Refining a nanobody against an HPt domain

The target is an HPt domain-containing protein from Victivallales, possibly one domain of a longer chain: MNEQFRAHLAGTLGIDDAELQDELIAEYKRTVTDSIAQMKEAAAAVDFERLRRLGHALKGCALNIGHPAAHECSLGIENGAKESDIAACNARIAELIRLAAELE

The starting binder is a nanobody of 118 residues: EVQLQASGGGLVQPGGSLRLSCAASGIRSTLYSMSWYRQAPGKQREVVATIKINGDINYQDSVEGRFTISRDMAKNTVYLQMNSLKPEDTAVYFCNAKGLLGPDIDYWGQGTQVTVSS

Backbone model:
Amino acid sequence: MNEQFRAHLAGTLGIDDAELQDELIAEYKRTVTDSIAQMKEAAAAVDFERLRRLGHALKGCALNIGHPAAHECSLGIENGAKESDIAACNARIAELIRLAAELE
Amino acid sequence: EVQLQASGGGLVQPGGSLRLSCAASGIRSTLYSMSWYRQAPGKQREVVATIKINGDINYQDSVEGRFTISRDMAKNTVYLQMNSLKPEDTAVYFCNAKGLLGPDIDYWGQGTQVTVSS
């Protein structure tokens, strides 16, 4: 998984310093964990505006690190929130939790 | 807590020079795209210069050749050297840090006034 991210950082963003790549990957993993925790809270509260903001933010992070699966999950959360569809949001949050486990 | 401390503004005659500083704390500036923006009275805030995470530098056309953005990693500080200043450069200048992977929130410093006048 980290090698996918390194290749994307170098190839797409011109970031090929290994120490900088390691720091960005570690930051991404923390961001995913924090976002999921907040998404769970927002979903329990049925707070669609917060879910929309969280999905939008993680979508950008996933794109920048080169994580297409998380990008699609985050887009799904954002769109579900725009449609006031809590079931759609919850399904994508569950999928995102499974993806986060694979980053370990 | 993230703080961006902008300083170095002042009053200067046309053709003069100023050096703005943006001291960062709470973040490592090398992990951020660092920019200087400016806002003149009654105008929208506009980007002046950016130094990206990969080291690439971009300037607004109107300042290219006159302004230089740089980074001092040891001091965690970003500079804007402004030469050949013109009255149209008069504005409040703001430092900005944009993360690649954090929350979609820009960090902004407080502005520093630059006035170019006879």

The site is mostly helical and mixes hydrophobic and acidic side chains. At the outset, the binder's CDR1 loop forms a salt bridge with target Glu23, CDR2 lies against target Leu13, Gly14, Ile15 and Leu20, and CDR3 meets target Leu24, Glu27, Cys61 and Asn64. Residues are numbered sequentially along each chain, without an antibody numbering scheme. All structures and binding outcomes here are computed, and none has been measured. Each candidate is made from the best design so far and compared with it.

The first candidate changes Leu31 to Ile in CDR1, where the leucine only grazes target Leu20 and Glu23. The predicted hold on the target is neither tighter nor looser, so the starting design stays. Ile31 has no lasting contact. Elsewhere, binder Tyr32 settles against target Ile15 while binder Asn54 loses a hydrogen bond, shifts that may offset each other.

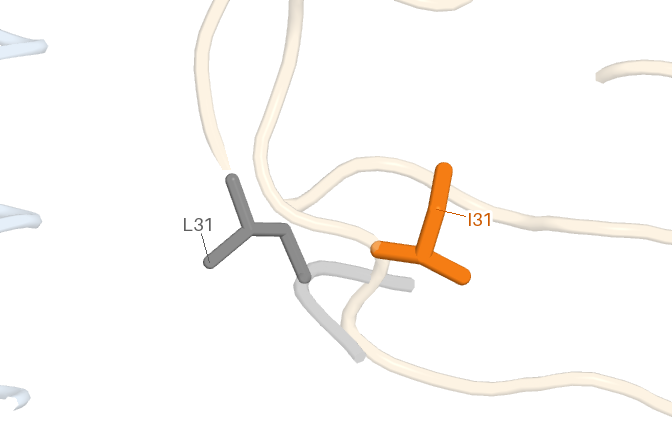
Leu31 to Ile, with the old binder laid onto the new pose and no target residue near enough to draw; close-ups show old side chains in gray, new ones in orange and target residues in blue. Only one of the repeated predictions is pictured each time, with dashes for its possible hydrogen bonds; only those that persist from model to model count as bonds in the text.

At the same lightly touching position, the next candidate changes Leu31 to Tyr. This is expected to weaken the complex and is dropped. The model cannot place the binder reliably, so there are no new contacts to read, though the ring may be too bulky here.

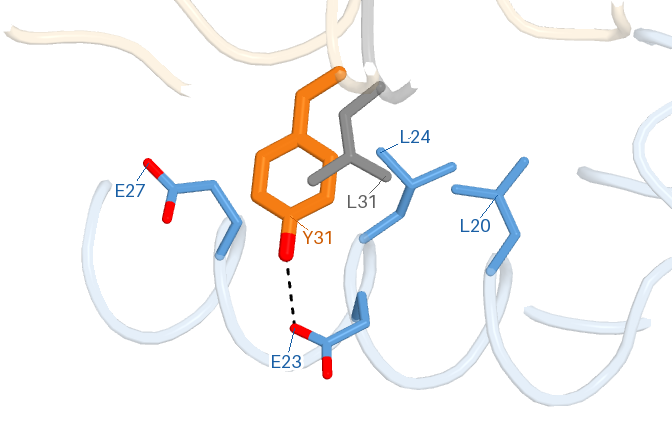
Leu31 to Tyr, beside target Leu20, Glu23, Leu24 and Glu27.

Asn54 to His and Gly102 to Met come together. In CDR2, Asn54 hydrogen-bonds to the backbone of target Leu13 and rests on Gly14; in CDR3, Gly102 brushes target Cys61. After these replacements the binder is predicted to bind more loosely, and neither is kept. Its placement is uncertain, and either larger side chain could be responsible.

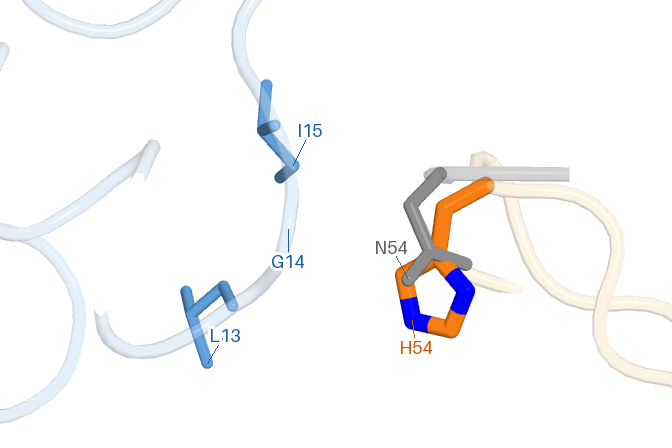
Asn54 to His, near target Leu13, Gly14 and Ile15.

Leu31 to Gln puts a polar amide at the edge of target Leu20 and Glu23. The replacement compromises predicted affinity and is discarded, with no dependable structure to examine. Since isoleucine is tolerated while tyrosine and glutamine are not, position 31 seems to prefer an aliphatic side chain.

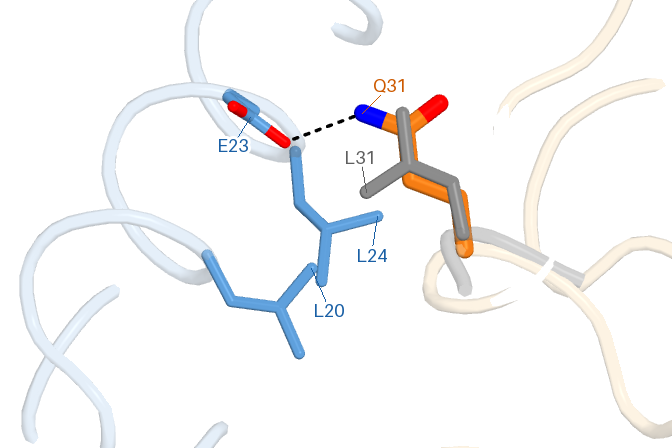
Leu31 to Gln, beside target Leu20, Glu23 and Leu24.

Arg28 to Pro replaces the CDR1 residue that forms the salt bridge with target Glu23. Predicted affinity holds steady, and the arginine stays. Pro28 makes no stable contact, but binder Leu31 now leans on target Leu24. That may compensate, or the salt bridge may be worth little, as is common for charge pairs exposed to water.

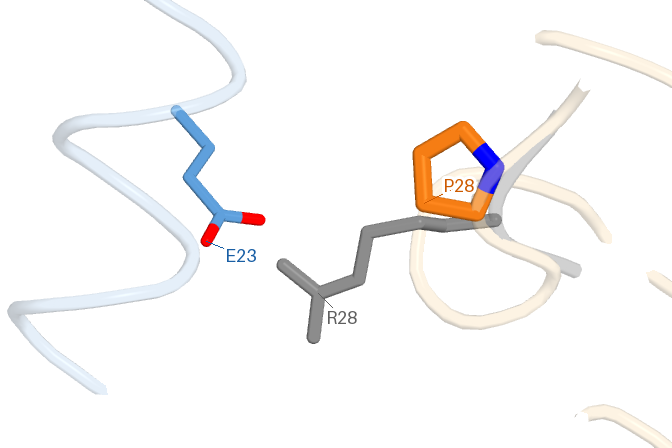
Arg28 to Pro, with target Glu23.

In CDR3, Leu100 to Ser is paired with Leu101 to Phe. Leu100 lies against target Leu24 and Asn64, with a hydrogen bond from its own backbone to Asn64, while Leu101 touches target Glu27 and Cys61. The pair is a predicted impairment and is set aside. No trustworthy arrangement emerges; serine gives up hydrophobic surface and phenylalanine adds bulk, and their effects cannot be separated.

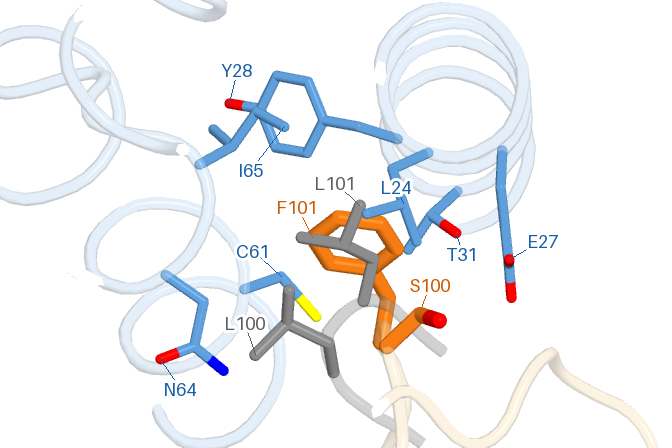
Leu100 to Ser and Leu101 to Phe, among target Leu24, Glu27, Tyr28, Cys61, Asn64 and Ile65.

Another candidate combines Asn54 to Thr, at the contact with target Leu13 and Gly14, and Leu101 to Met, at the contact with target Glu27 and Cys61. The modelled hold is tighter, and this becomes the best design so far. Thr54 trades the old contacts for packing on target Ile15, which binder Tyr32 also meets. Met101 keeps the leucine's partners and adds target Tyr28 and Ile65. A longer, flexible side chain plausibly fills this space better, although neither replacement can be credited alone.

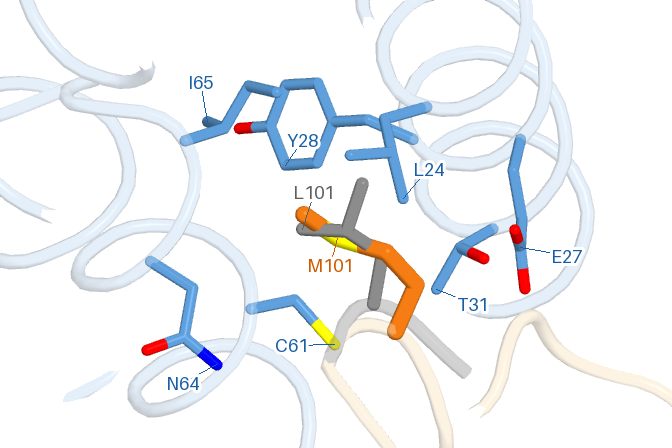
Leu101 to Met, among target Glu27, Tyr28, Cys61 and Ile65.

Next come Ile53 to Met and Leu100 to Gln. Ile53 rests on target Leu20, and Leu100 now touches target Leu13 as well as Leu24 and Asn64. The complex is expected to be far weaker, and both are rejected. The binder has no reliable placement. A polar amide among leucines is a plausible cause, but the methionine may contribute.

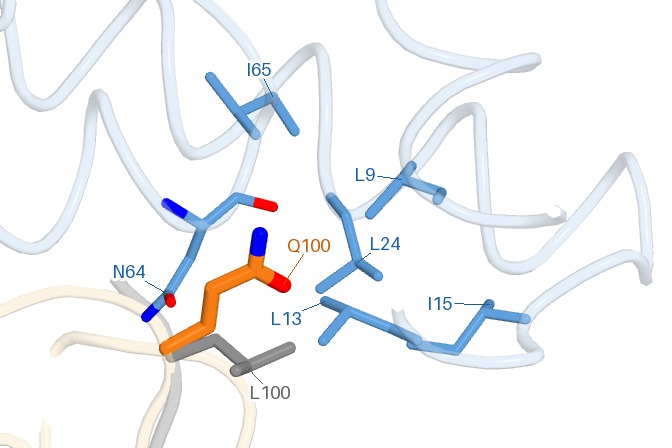
Leu100 to Gln, near target Leu13, Ile15, Leu24 and Asn64.

Ser29 to His alters a CDR1 residue that skims target Glu27, while Leu100 to Arg alters the contact with target Leu13, Leu24 and Asn64. The binder is predicted to bind much more loosely, so neither is carried forward. The model settles on no clear complex. Burying a charge among leucines would be costly, though the histidine's share is unknown.

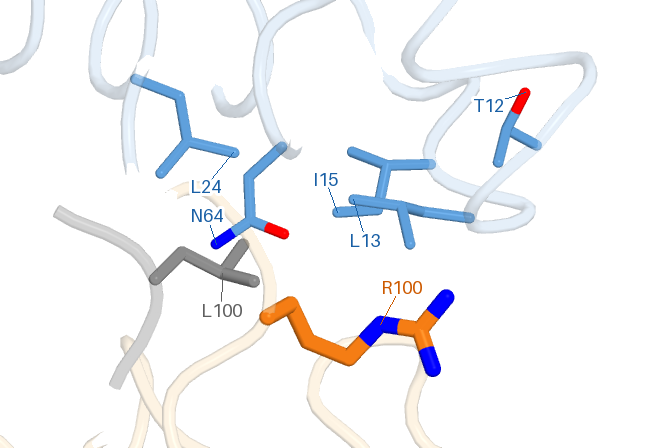
Leu100 to Arg, laid onto the earlier design's pose, near target Leu13, Ile15, Leu24 and Asn64.

Pro103 to Tyr changes a CDR3 residue that scarcely reaches target Ala57. Predicted affinity is about the same, and the proline remains. Tyr103 lies against target Arg53, Leu54 and Ala57 and hydrogen-bonds to Arg53. These contacts do not explain the flat result; perhaps losing proline's rigidity cancels their benefit.

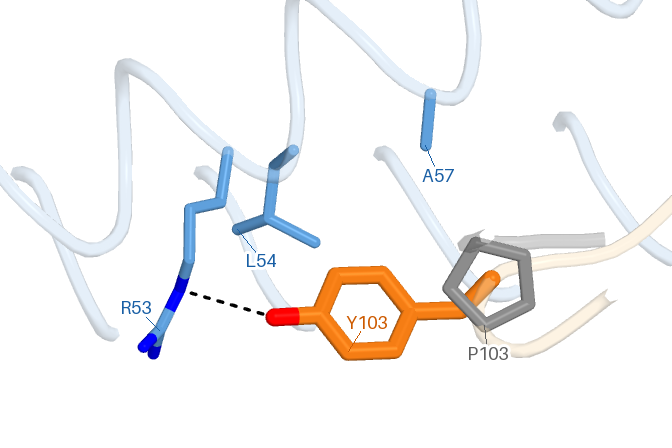
Pro103 to Tyr, with target Arg53, Leu54 and Ala57.

Met101 to Tyr places a ring where methionine touches target Glu27, Tyr28, Cys61 and Ile65. Computed affinity falls, so methionine is retained. Tyr101 keeps the first three partners and hydrogen-bonds to the backbone of target Leu24, but loses Ile65. The rigid ring probably fits less snugly, and the hydrogen bond seems not to repay that.

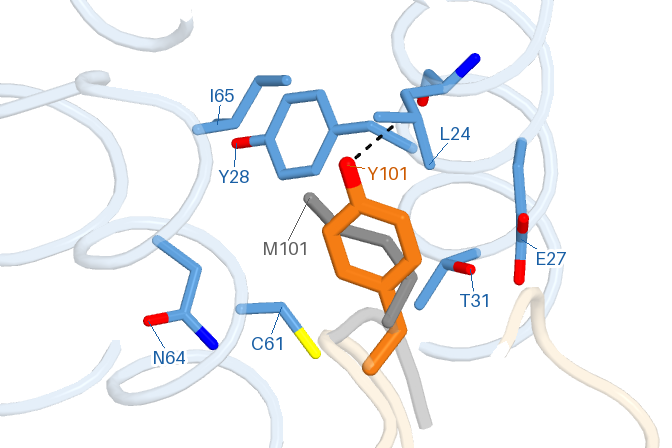
Met101 to Tyr, among target Leu24, Glu27, Tyr28, Cys61 and Ile65.

Within CDR1, Ser29 to Arg accompanies Tyr32 to Asn. The serine is just in reach of target Glu27, and the tyrosine covers target Ile15. The prediction is a large impairment, and the pair is dropped. With no credible structure, the loss of aromatic cover over Ile15 is only a suspect, since the arginine is not tested alone.

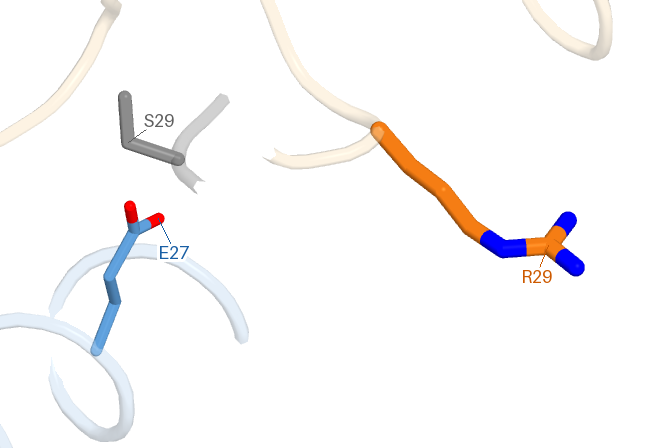
Ser29 to Arg, laid onto the earlier design's pose, with target Glu27.

Leu100 to Asn changes only the residue nestled against target Leu13, Leu24 and Asn64. The predicted hold is far looser, and leucine stays. Although the binder cannot be placed with confidence, the cause is isolated to this position. Asparagine resembles leucine in size, which suggests that hydrophobic character matters here.

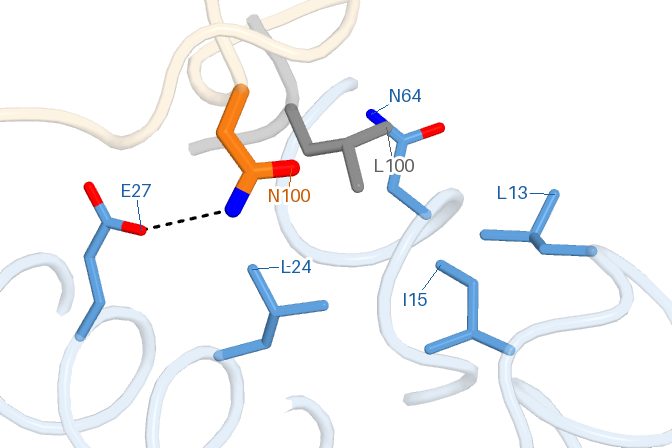
Leu100 to Asn, near target Leu13, Ile15, Leu24 and Asn64.

Leu100 to Tyr offers the same target residues an aromatic ring. This is expected to weaken the complex greatly and is not kept. Again no convincing arrangement appears. Taken with the other replacements at 100, it suggests a hollow that needs both the shape and the nonpolar surface of leucine.

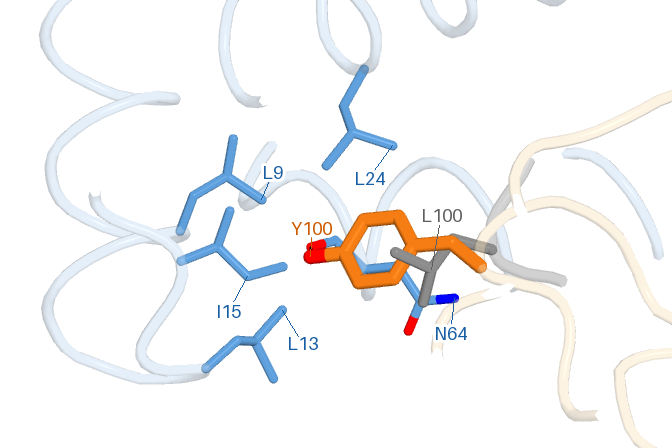
Leu100 to Tyr, near target Leu9, Leu13, Ile15, Leu24 and Asn64.

Ile105 to Phe changes a CDR3 residue with no persistent target contact. The binder is predicted to bind more tightly, making this the best design so far. Phe105 lies across target Ala57, Gly60 and Cys61. Such small residues leave a shallow patch on a helix, and the flat ring probably covers surface that isoleucine cannot reach.

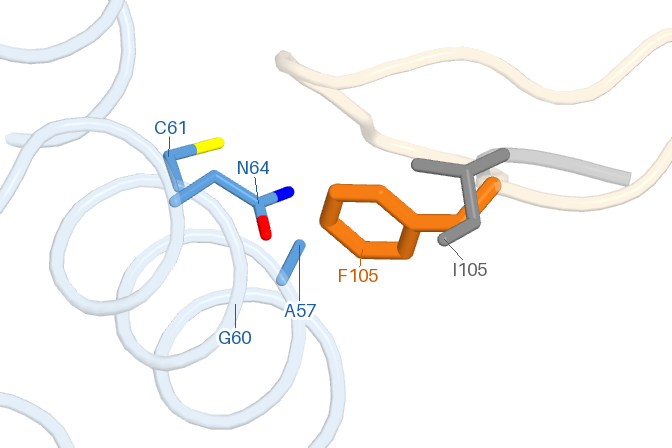
Ile105 to Phe, against target Ala57, Gly60 and Cys61.

Thr30 to Lys lengthens a CDR1 residue that just brushes target Leu20. The replacement leaves predicted affinity about level and is not adopted. Lys30 runs along target Leu20, Glu23 and Leu24 and forms a salt bridge with Glu23, but binder Leu100 loses touch with target Leu13. The gain and loss may cancel, and again a salt bridge to Glu23 brings no evident advantage.

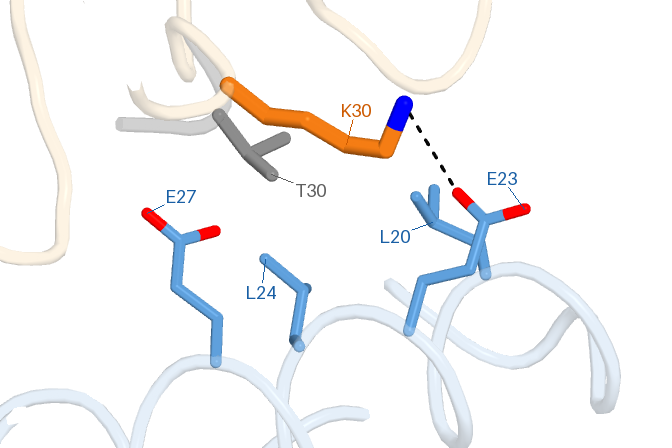
Thr30 to Lys, with target Leu20, Glu23, Leu24 and Glu27.

Ser29 to Lys in CDR1 is combined with Gly99 to Ala in CDR3; neither old residue holds a regular target contact in the current design. Predicted affinity rises, and both are kept. Lys29 only grazes target Glu27, Ala99 makes no lasting contact, and binder Thr54 gains packing on target Gly14. These contacts explain little. Lysine may favor the acidic surface, or alanine may stiffen CDR3, but the two effects are not separated.

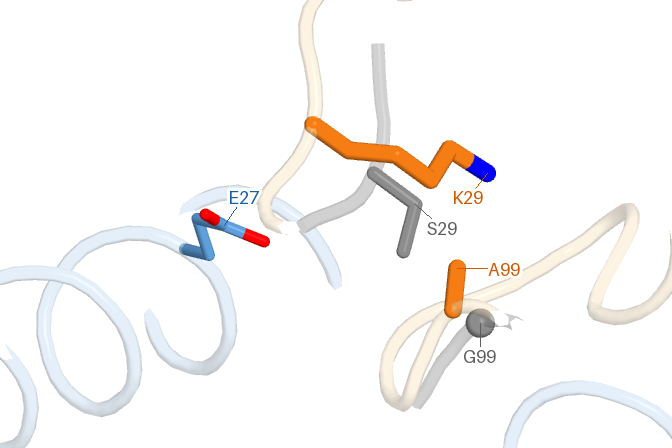
Ser29 to Lys and Gly99 to Ala, with target Glu27.

That candidate is the best overall, carrying Ser29 to Lys, Asn54 to Thr, Gly99 to Ala, Leu101 to Met and Ile105 to Phe. It is predicted to bind far better than the starting design, with a confidently modelled interface.

Its sequence is: EVQLQASGGGLVQPGGSLRLSCAASGIRKTLYSMSWYRQAPGKQREVVATIKITGDINYQDSVEGRFTISRDMAKNTVYLQMNSLKPEDTAVYFCNAKALMGPDFDYWGQGTQVTVSS

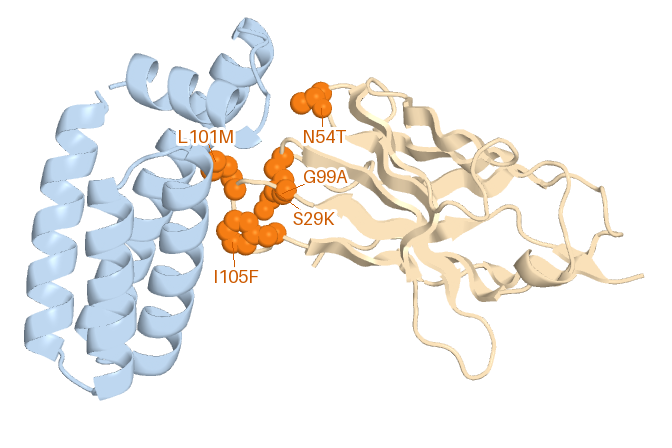
The whole final complex, with the target in pale blue, the binder in pale orange and side chains that differ from the start as orange spheres.

For this target, the predictions favor a well-fitted hydrophobic CDR3. They call for leucine at binder position 100 against target Leu13, Leu24 and Asn64, flexible methionine at 101 reaching target Tyr28 and Ile65, and phenylalanine at 105 over target Ala57, Gly60 and Cys61. In support, binder Tyr32, Ile53 and Thr54 gather around target Ile15, with Tyr32 hydrogen-bonding to the backbone of target Leu13, while binder Thr30 rests on target Leu24 and hydrogen-bonds to Glu27. Lys29 and Ala99 are favored as a pair. The predictions discourage polar, charged or aromatic side chains at 100, tyrosine at 101, and tyrosine or glutamine at 31, and they show little reward for salt bridges to target Glu23 or for extra contacts from binder position 103.